# A nanobody against a tetratricopeptide repeat protein

The starting design is a 113-residue nanobody lying across the helices of a tetratricopeptide repeat protein from Avibacterium avium. All structures and binding outcomes here are computed rather than measured.

Target: MKFTKTLFATVLFSFSVLGATQVVYAYTAEQEKQFQQALEAAYNDDFDTAFKLFQSLEKQGVSEAEYNLGLMYQNGFGTKQDYAEAEKWFRKAAEQEVPDAQYNLGVMYLEGRGVKQDYFEAEKWFRKAAEVGEANAQNNLGLMYLEGRGVAQNSVEAEKWLRKAAEQGEAGAQFLLGDMYLEGQGVAQNDSEAVKWFGKAAEQEVP

Starting design: EVQLVESGGGVVQPGGSLRLSCVASRIDVSDNFMAWYRQTPGNQRDWLATIIPDGSTFYADSVKGRFTVSRDNAKNTVYLQMNSLRPEDTALYYCRDIRGNYWGQGTLVTVSS

Backbone model:
């Protein structure tokens, strides 16, 4: 029996994982339709409709809807901006292995928004997302090594994680890796490599 | 602590223009890789443009020719001039210090009739 591969691909398009976790929470055709309706409502500035649809999906156990509720509270889309509510929803999704939520929860600990700043918690959540290929978390973990936040400073570890993110097209990591080549930090100094990485950031069609 | 404060968002018709500002404190915008990103519901923050210390600028293909990043070092401010705006440019726009990994709060841009 063929289940709805197209449905999963559509839902997972807004879920930027290297395909490793694409079916952990299988969605029905109606759930995917409702999720796409929520995204379209938000795109058209109908944030009230988007919020209600994501709430309905969350009650149905759609973990990506919890992540989207977190984003809406964080940014004040269809609700008053509320970092404490954002943290609650990101944590719920992060504990269900949604890498984007793990990344965002890590950011909240890094910045002390909605939670008390805690670099060790930030590193923990970034590492979980980074190990499954979430590029923003790889970039943040690399930065934590570069600056010695929550981990001992280590330019070699920084280069490793930043390269993984840069190879996935994460523009911040591409600029950071280029800067590391300019300065000879964690890599041998090399102006040609630096220019190459800066150029890659400019060449990208960001989805 | 480092602060990045975006402003200049608002509602504009398709084809219109807006200029966003990002005022920095406790870092010098001239010494850092300063960038603009945007985010829509259900998506991660997408990179748009960067200005680096030597003044070079870099753009994502989706905004090249329409958006211009610049800075005023005396005001410690980074700008994003957005022209020929389209409905798909509707997003929350963030300023970032890439190396310091500092983000602003975001400023909302809505492009609709």
């Amino acid at each position: 029996m063929k289940f709805t591969k197209t449905l999963f691909a559509t839902v997972l398009f807004s879920f930027s994982v290297l395909g490793a976790t694409q079916v952990v929470y299988a969605y029905t055709a109606e759930q995917e339709k409702q999720f796409q309706q929520a995204l379209e409502a938000a795109y058209n500035d109908d944030f009230d409709t988007a919020f209600k649809l994501f709430q309905s999906l969350e009650k149905q156990g759609v973990s990506e809807a919890e992540y989207n509720l977190g984003l809406m509270y964080q940014n004040g889309f269809g609700t008053k901006q509320d970092y404490a509510e954002a943290e609650k929803w990101f944590r719920k999704a992060a504990e269900q292995e949604v890498p984007d939520a793990q990344y965002n929860l890590g950011v909240m600990y890094l910045e002390g928004r909605g939670v008390k700043q805690d670099y060790f918690e930030a590193e923990k959540w970034f590492r979980k997302a980074a190990e499954v290929g979430e590029a923003n978390a790889q970039n943040n973990l690399g930065l934590m090594y570069l600056e010695g936040r929550g981990v001992a400073q280590n330019s070699v570890e920084a280069e490793k994680w930043l390269r993984k993110a840069a190879e996935q097209g994460e523009a911040g990591a591409q600029f950071l890796l280029g800067d590391m080549y300019l300065e000879g930090q964690g890599v041998a100094q090399n102006d040609s490599e630096a220019v190459k990485w800066f150029g890659k950031a400019a060449e990208q069609e960001v989805p | 602590e480092v602060q990045l404060v975006e402003s200049g968002g608002g509602v504009v018709q398709p084809g219109g223009s807006l200029r966003l500002s990002c005022v920095a404190s406790r870092i010098d915008v001239s010494d850092n890789f300063m960038a603009w990103y945007r985010q829509t519901p259900g998506n991660q923050r997408d990179w748009l443009a960067t200005i680096i210390p030597d003044g070079s600028t870099f753009y994502a293909d989706s905004v090249k020719g329409r958006f211009t990043v610049s800075r005023d070092n005396a005001k410690n401010t980074v700008y994003l001039q957005m022209n020929s705006l389209r409905p798909e440019d509707t997003a929350l726009y963030y300023c970032r210090d890439i190396r310091g990994n500092y983000w602003g709060q975001g400023t909302l841009v809505t492009v609709s009739s």

Numbering runs sequentially along each chain, without an antibody scheme. Binder residues F33, W47, T50, I52, F58 and I98 gather around target F175. Nearby, the binder's CDR3 loop meets a mix of leucines and polar side chains. Each variant is built from the parent sequence, meaning the best design so far.

## 1. T50->A, I52->L and I98->Y

All three original residues touch target F175, and I98 also meets target G172 and L176. Set against the parent sequence, this variant is predicted to be a far weaker binder. No reliable pose emerges. Tyrosine may be too bulky beside the target helix, though its effect cannot be separated from the others.

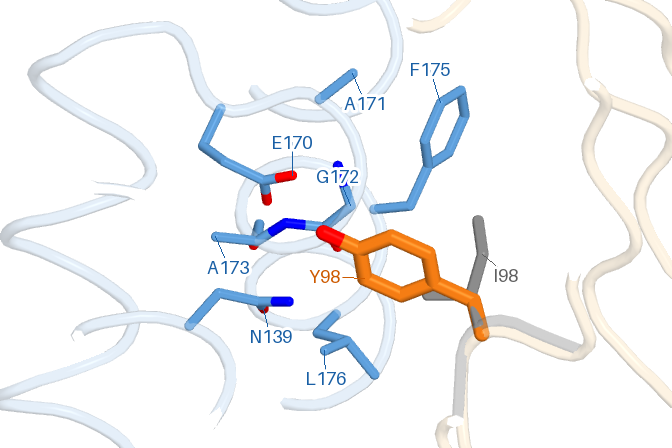
I98->Y overlaid on the parent pose near target G172, F175 and L176, with the old side chain gray, the new orange and target residues blue. Here and below, any dashes link polar atoms that lie close in one sampled model; some don't hold up in repeat predictions, and the text doesn't count them.

## 2. F58->L and Y59->K

In CDR2, F58 rests against target F175, F198 and A202, while Y59 only grazes A202. With both mutations, expected affinity is much lower. The binder's placement is uncertain, but leucine plausibly covers the two target rings less well than phenylalanine.

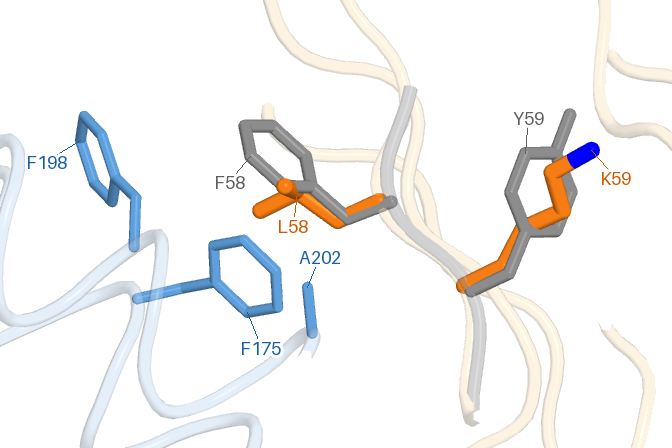
F58->L and Y59->K overlaid on the parent pose beside target F175, F198 and A202.

## 3. R99->M and G100->N

Binder R99 forms salt bridges with target E147 and D179, hydrogen-bonds to Q185 and lies along L146 and L176. The binder's G100 backbone bonds to target R149. Predicted affinity falls sharply, leaving no dependable pose. Methionine can mimic arginine's nonpolar stem but lacks its charge, a likely cost between acidic residues.

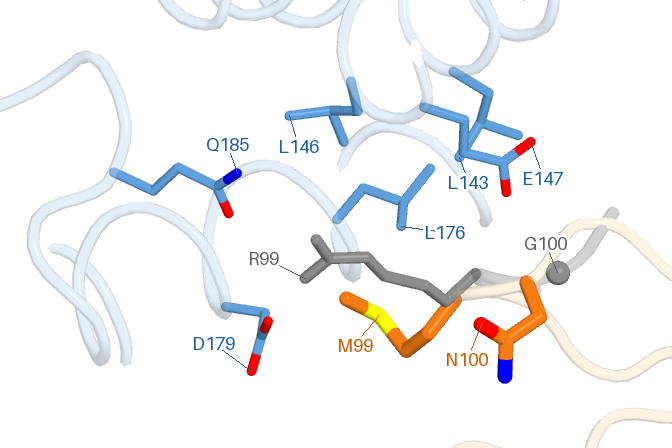
R99->M and G100->N near target E147, D179 and Q185.

## 4. I98->M and R99->M

These CDR3 neighbors normally span target F175 and the acidic pair. According to the prediction, the methionines make the binder much worse at holding the target. New contacts cannot be assigned, although removing the arginine is again a suspect.

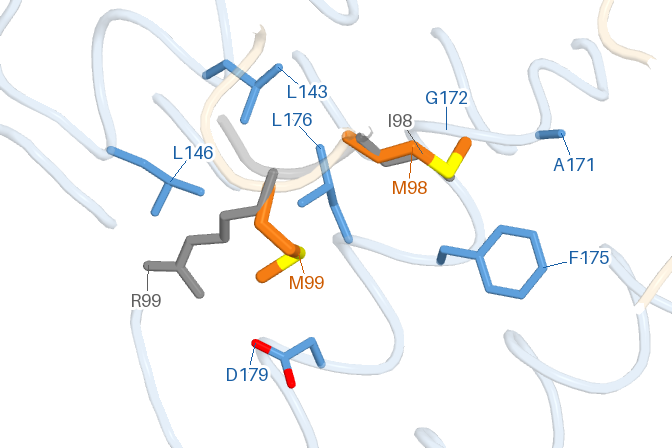
I98->M and R99->M near target F175, L176 and D179.

## 5. F33->Y, R99->E and N101->D

F33, in CDR1, touches target F175, D179 and F198. Beside the salt-bridging R99, binder N101 hydrogen-bonds to target N140 and touches L143. After these mutations, the modelled binder holds on far more loosely and finds no clear position. Glutamate facing target E147 and D179 would probably be repelled.

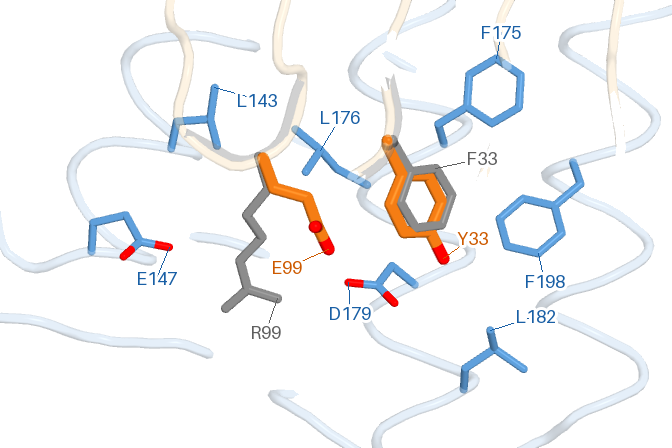
R99->E and F33->Y overlaid on the parent pose near target E147, F175 and D179.

## 6. F33->L, I52->T and N101->H

Binder F33 and I52 both contact target F175, and binder N101 bonds to target N140. The variant is computed to be a much weaker binder than the parent sequence. Without a trustworthy pose, one can only suggest that two smaller side chains thin the hydrophobic cover over F175.

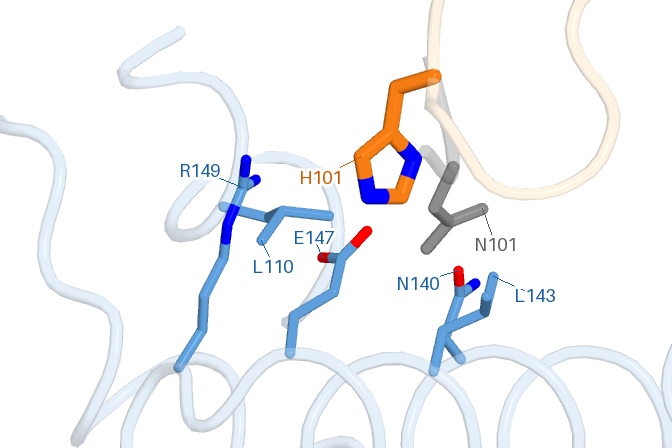
N101->H near target N140, L143 and R149.

## 7. I98->L and R99->L

Binder I98 supplies hydrophobic contact and R99 supplies salt bridges. Once both are leucine, predicted affinity is far lower, and the pose is unresolved. Every replacement of R99 so far fares badly, which suggests its charge matters, though it never changes alone.

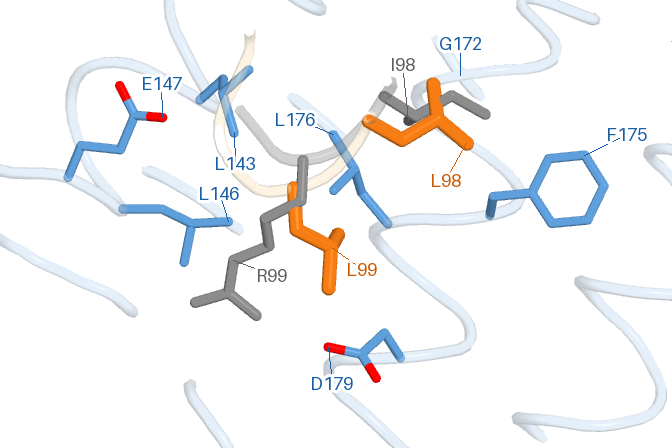
I98->L and R99->L near target E147, F175 and D179.

## 8. F33->V, T50->I and G100->P

Binder F33 and T50 border target F175, while G100 bonds through its backbone to target R149. Computed affinity falls steeply, with no credible arrangement of the complex. Valine offers less surface and proline restricts the loop, so either could contribute, as could isoleucine.

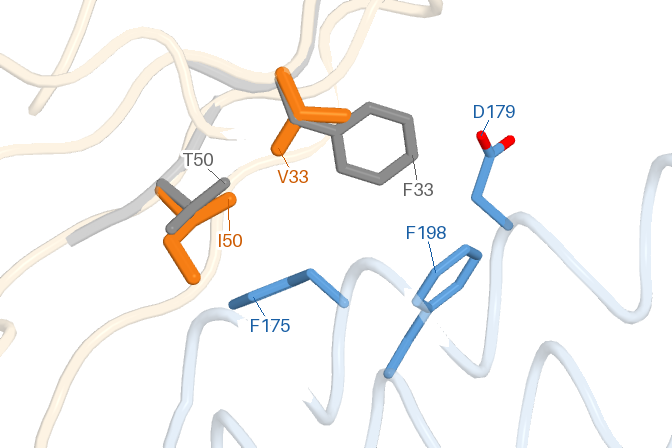
F33->V and T50->I overlaid on the parent pose beside target F175, D179 and F198.

## 9. T50->I and I52->V

Both original CDR2 residues lean on target F175. The prediction has these modest mutations making the binder far worse at holding the target. No settled pose explains why, but shape around F175 may matter as much as hydrophobicity.

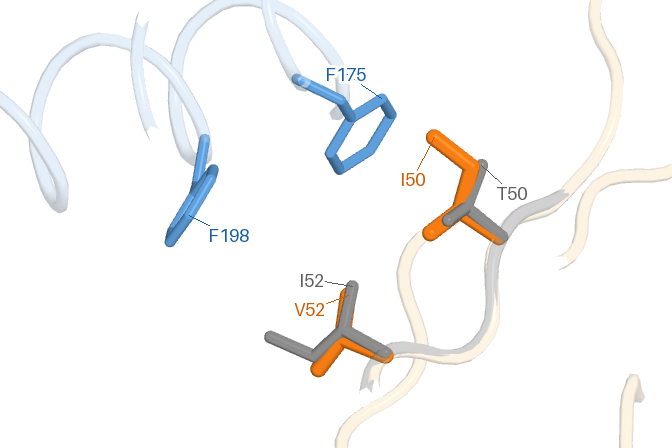
T50->I and I52->V overlaid on the parent pose beside target F175 and F198.

## 10. I98->L and N101->F

Binder I98 touches target G172, F175 and L176, and binder N101 meets target N140 and L143. After the mutations, the binder is predicted to hold on more tightly, and this variant becomes the parent sequence.

L98 retains target G172 and F175, while F101 spreads across target L110, L143, M144, E147 and R149. Binder R96 takes over the hydrogen bond to N140, and R99 loses target L146. The broader contact at 101 may explain the gain. Leucine at 98 is evidently tolerated here, further implicating R99->L in variant 7.

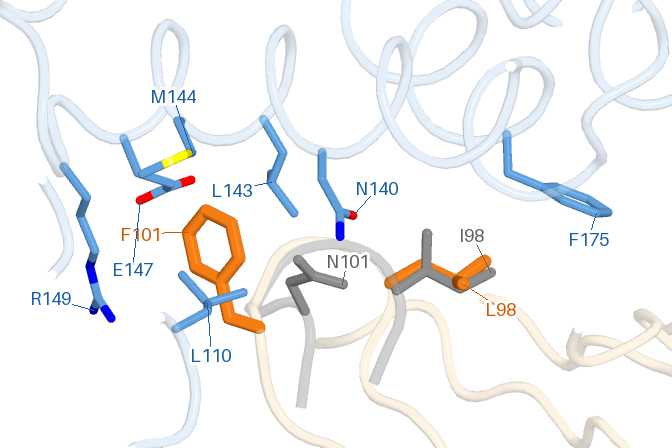
N101->F and I98->L near target L110, L143, M144 and F175.

## 11. F33->M, G100->N and F101->S

Binder F33 contacts target F175, D179 and F198, G100 now just brushes L143, and F101 covers the patch around L143. Predicted affinity rises, and all three mutations are carried forward.

M33 keeps target F175 and D179, exchanging F198 for L176. N100 remains marginal, and S101 retains only L143. Elsewhere, binder Y37 gains a hydrogen bond to the target G172 backbone, binder E88 reaches target Y43, and binder Y102 reaches target L110. The ring at 101 is thus dispensable in this setting, perhaps because the binder settles differently.

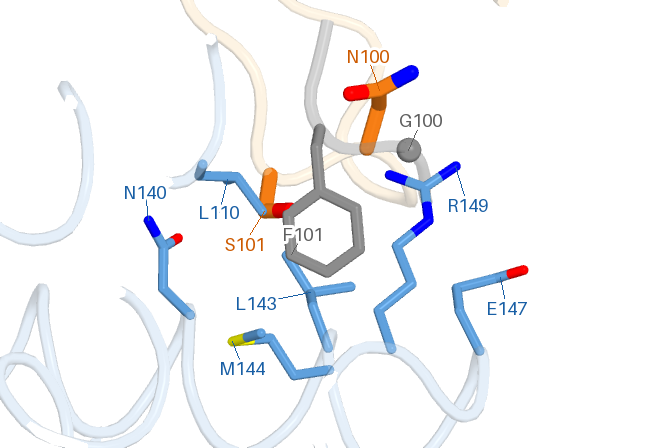
F101->S and G100->N near target L143, E147 and R149.

## 12. N32->R and I52->M

Binder N32, in CDR1, has no lasting contact, and I52 now only skims target F198. This variant is predicted to be a stronger binder and replaces the parent sequence.

M52 reaches both target F175 and F198, while R32 has no consistent partner. A hydrogen bond to target R149 passes from binder Y102 to S101. Methionine's flexible reach is a plausible cause, though the mutations are not tested separately.

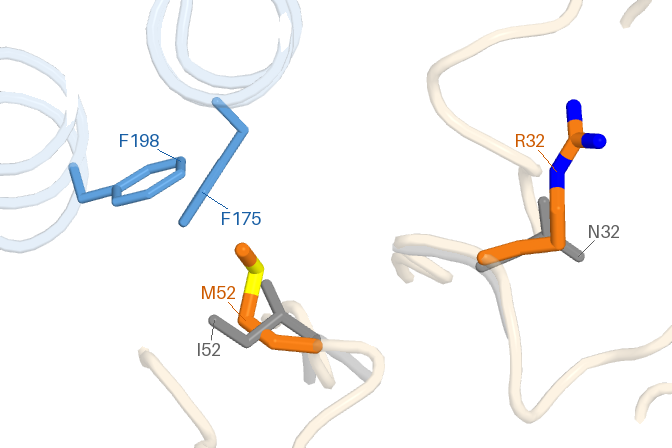
I52->M and N32->R with target F175 and F198.

## 13. T50->W and R96->S

Binder T50 touches target F175, and R96, in CDR3, hydrogen-bonds to target N140. With these mutations, expected affinity is much lower and no convincing pose appears. Tryptophan may crowd F175, while serine is probably too short to reach N140.

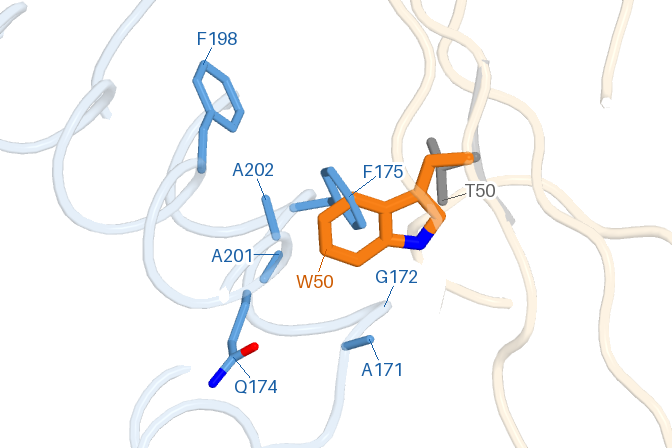
T50->W overlaid on the parent pose near target A171, F175 and F198.

## 14. F58->D, Y59->Q and R96->M

Binder F58 lies against target F175 and A202, Y59 has no stable contact, and R96 bonds to target N140. Predicted affinity drops heavily, and the placement is unreliable. Aspartate would bring charge to a nonpolar surface, and methionine cannot donate arginine's hydrogen bond.

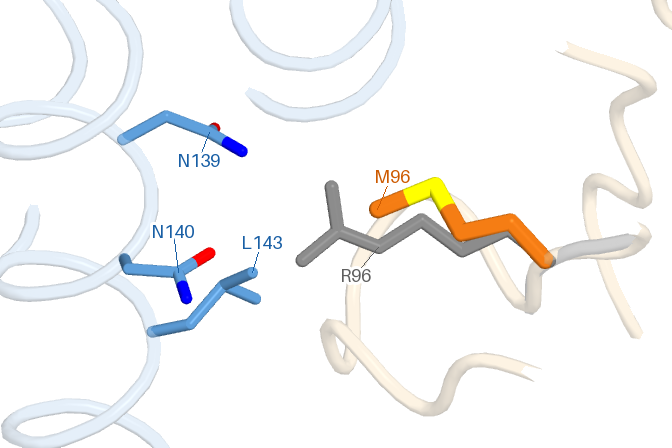
R96->M overlaid on the parent pose beside target N139, N140 and L143.

## 15. M33->P and N100->Y

Binder M33 contacts target F175, L176 and D179, whereas N100 grazes L143, E147 and R149. According to the prediction, the mutations make the binder much worse at holding the target.

P33 keeps only D179. Y100 lies against target E147 and R149, and the R149 hydrogen bond returns from binder S101 to Y102. Lost hydrophobic contact at 33 may outweigh whatever tyrosine adds.

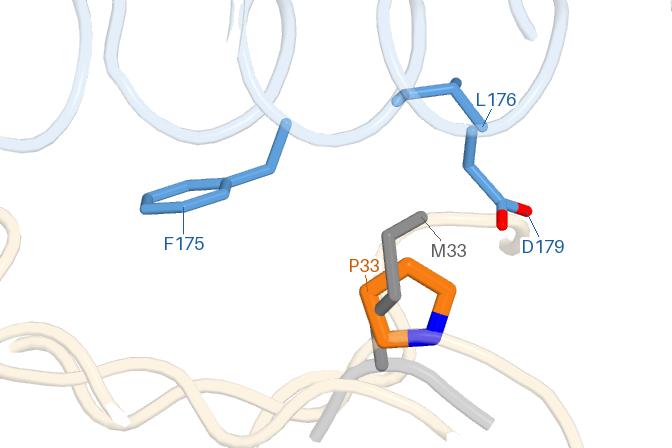
M33->P beside target F175, L176 and D179.

## What this target wants

The best design is variant 12, predicted to bind far better than the start. It carries N32->R, F33->M, I52->M, I98->L, G100->N and N101->S.

Final design: EVQLVESGGGVVQPGGSLRLSCVASRIDVSDRMMAWYRQTPGNQRDWLATIMPDGSTFYADSVKGRFTVSRDNAKNTVYLQMNSLRPEDTALYYCRDLRNSYWGQGTLVTVSS

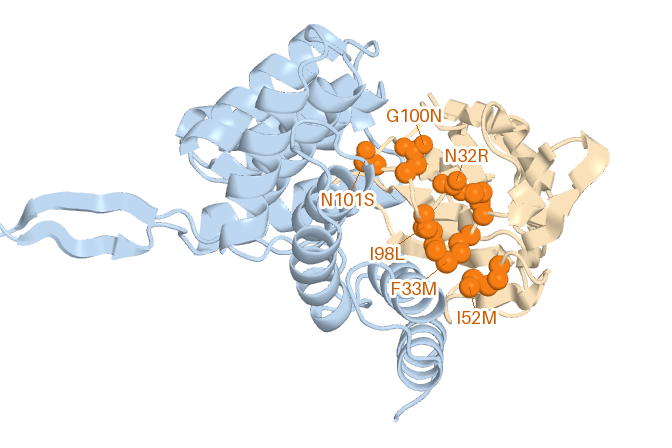
The final complex, with the target pale blue, the binder pale orange and side chains that differ from the start as orange spheres.

The predictions favor a fitted, largely hydrophobic enclosure for target F175, built from binder M33, W47, T50, M52, F58 and L98. Flexible methionines suit 33 and 52, alongside a small threonine at 50 and an aromatic ring at 58.

In CDR3 they favor arginine at 99, which finally pairs with target D179 and E183, and arginine at 96 for target N140. Position 101 accepts different chemistries, with the final serine bonding to target E147 and R149. Binder framework residues, including Y37, Q44 and W103, add further hydrogen bonds.

The predictions discourage removing either arginine, replacing T50 or F58, and putting proline at 33 or 100. Because every variant combines mutations, these preferences for individual positions remain inferences.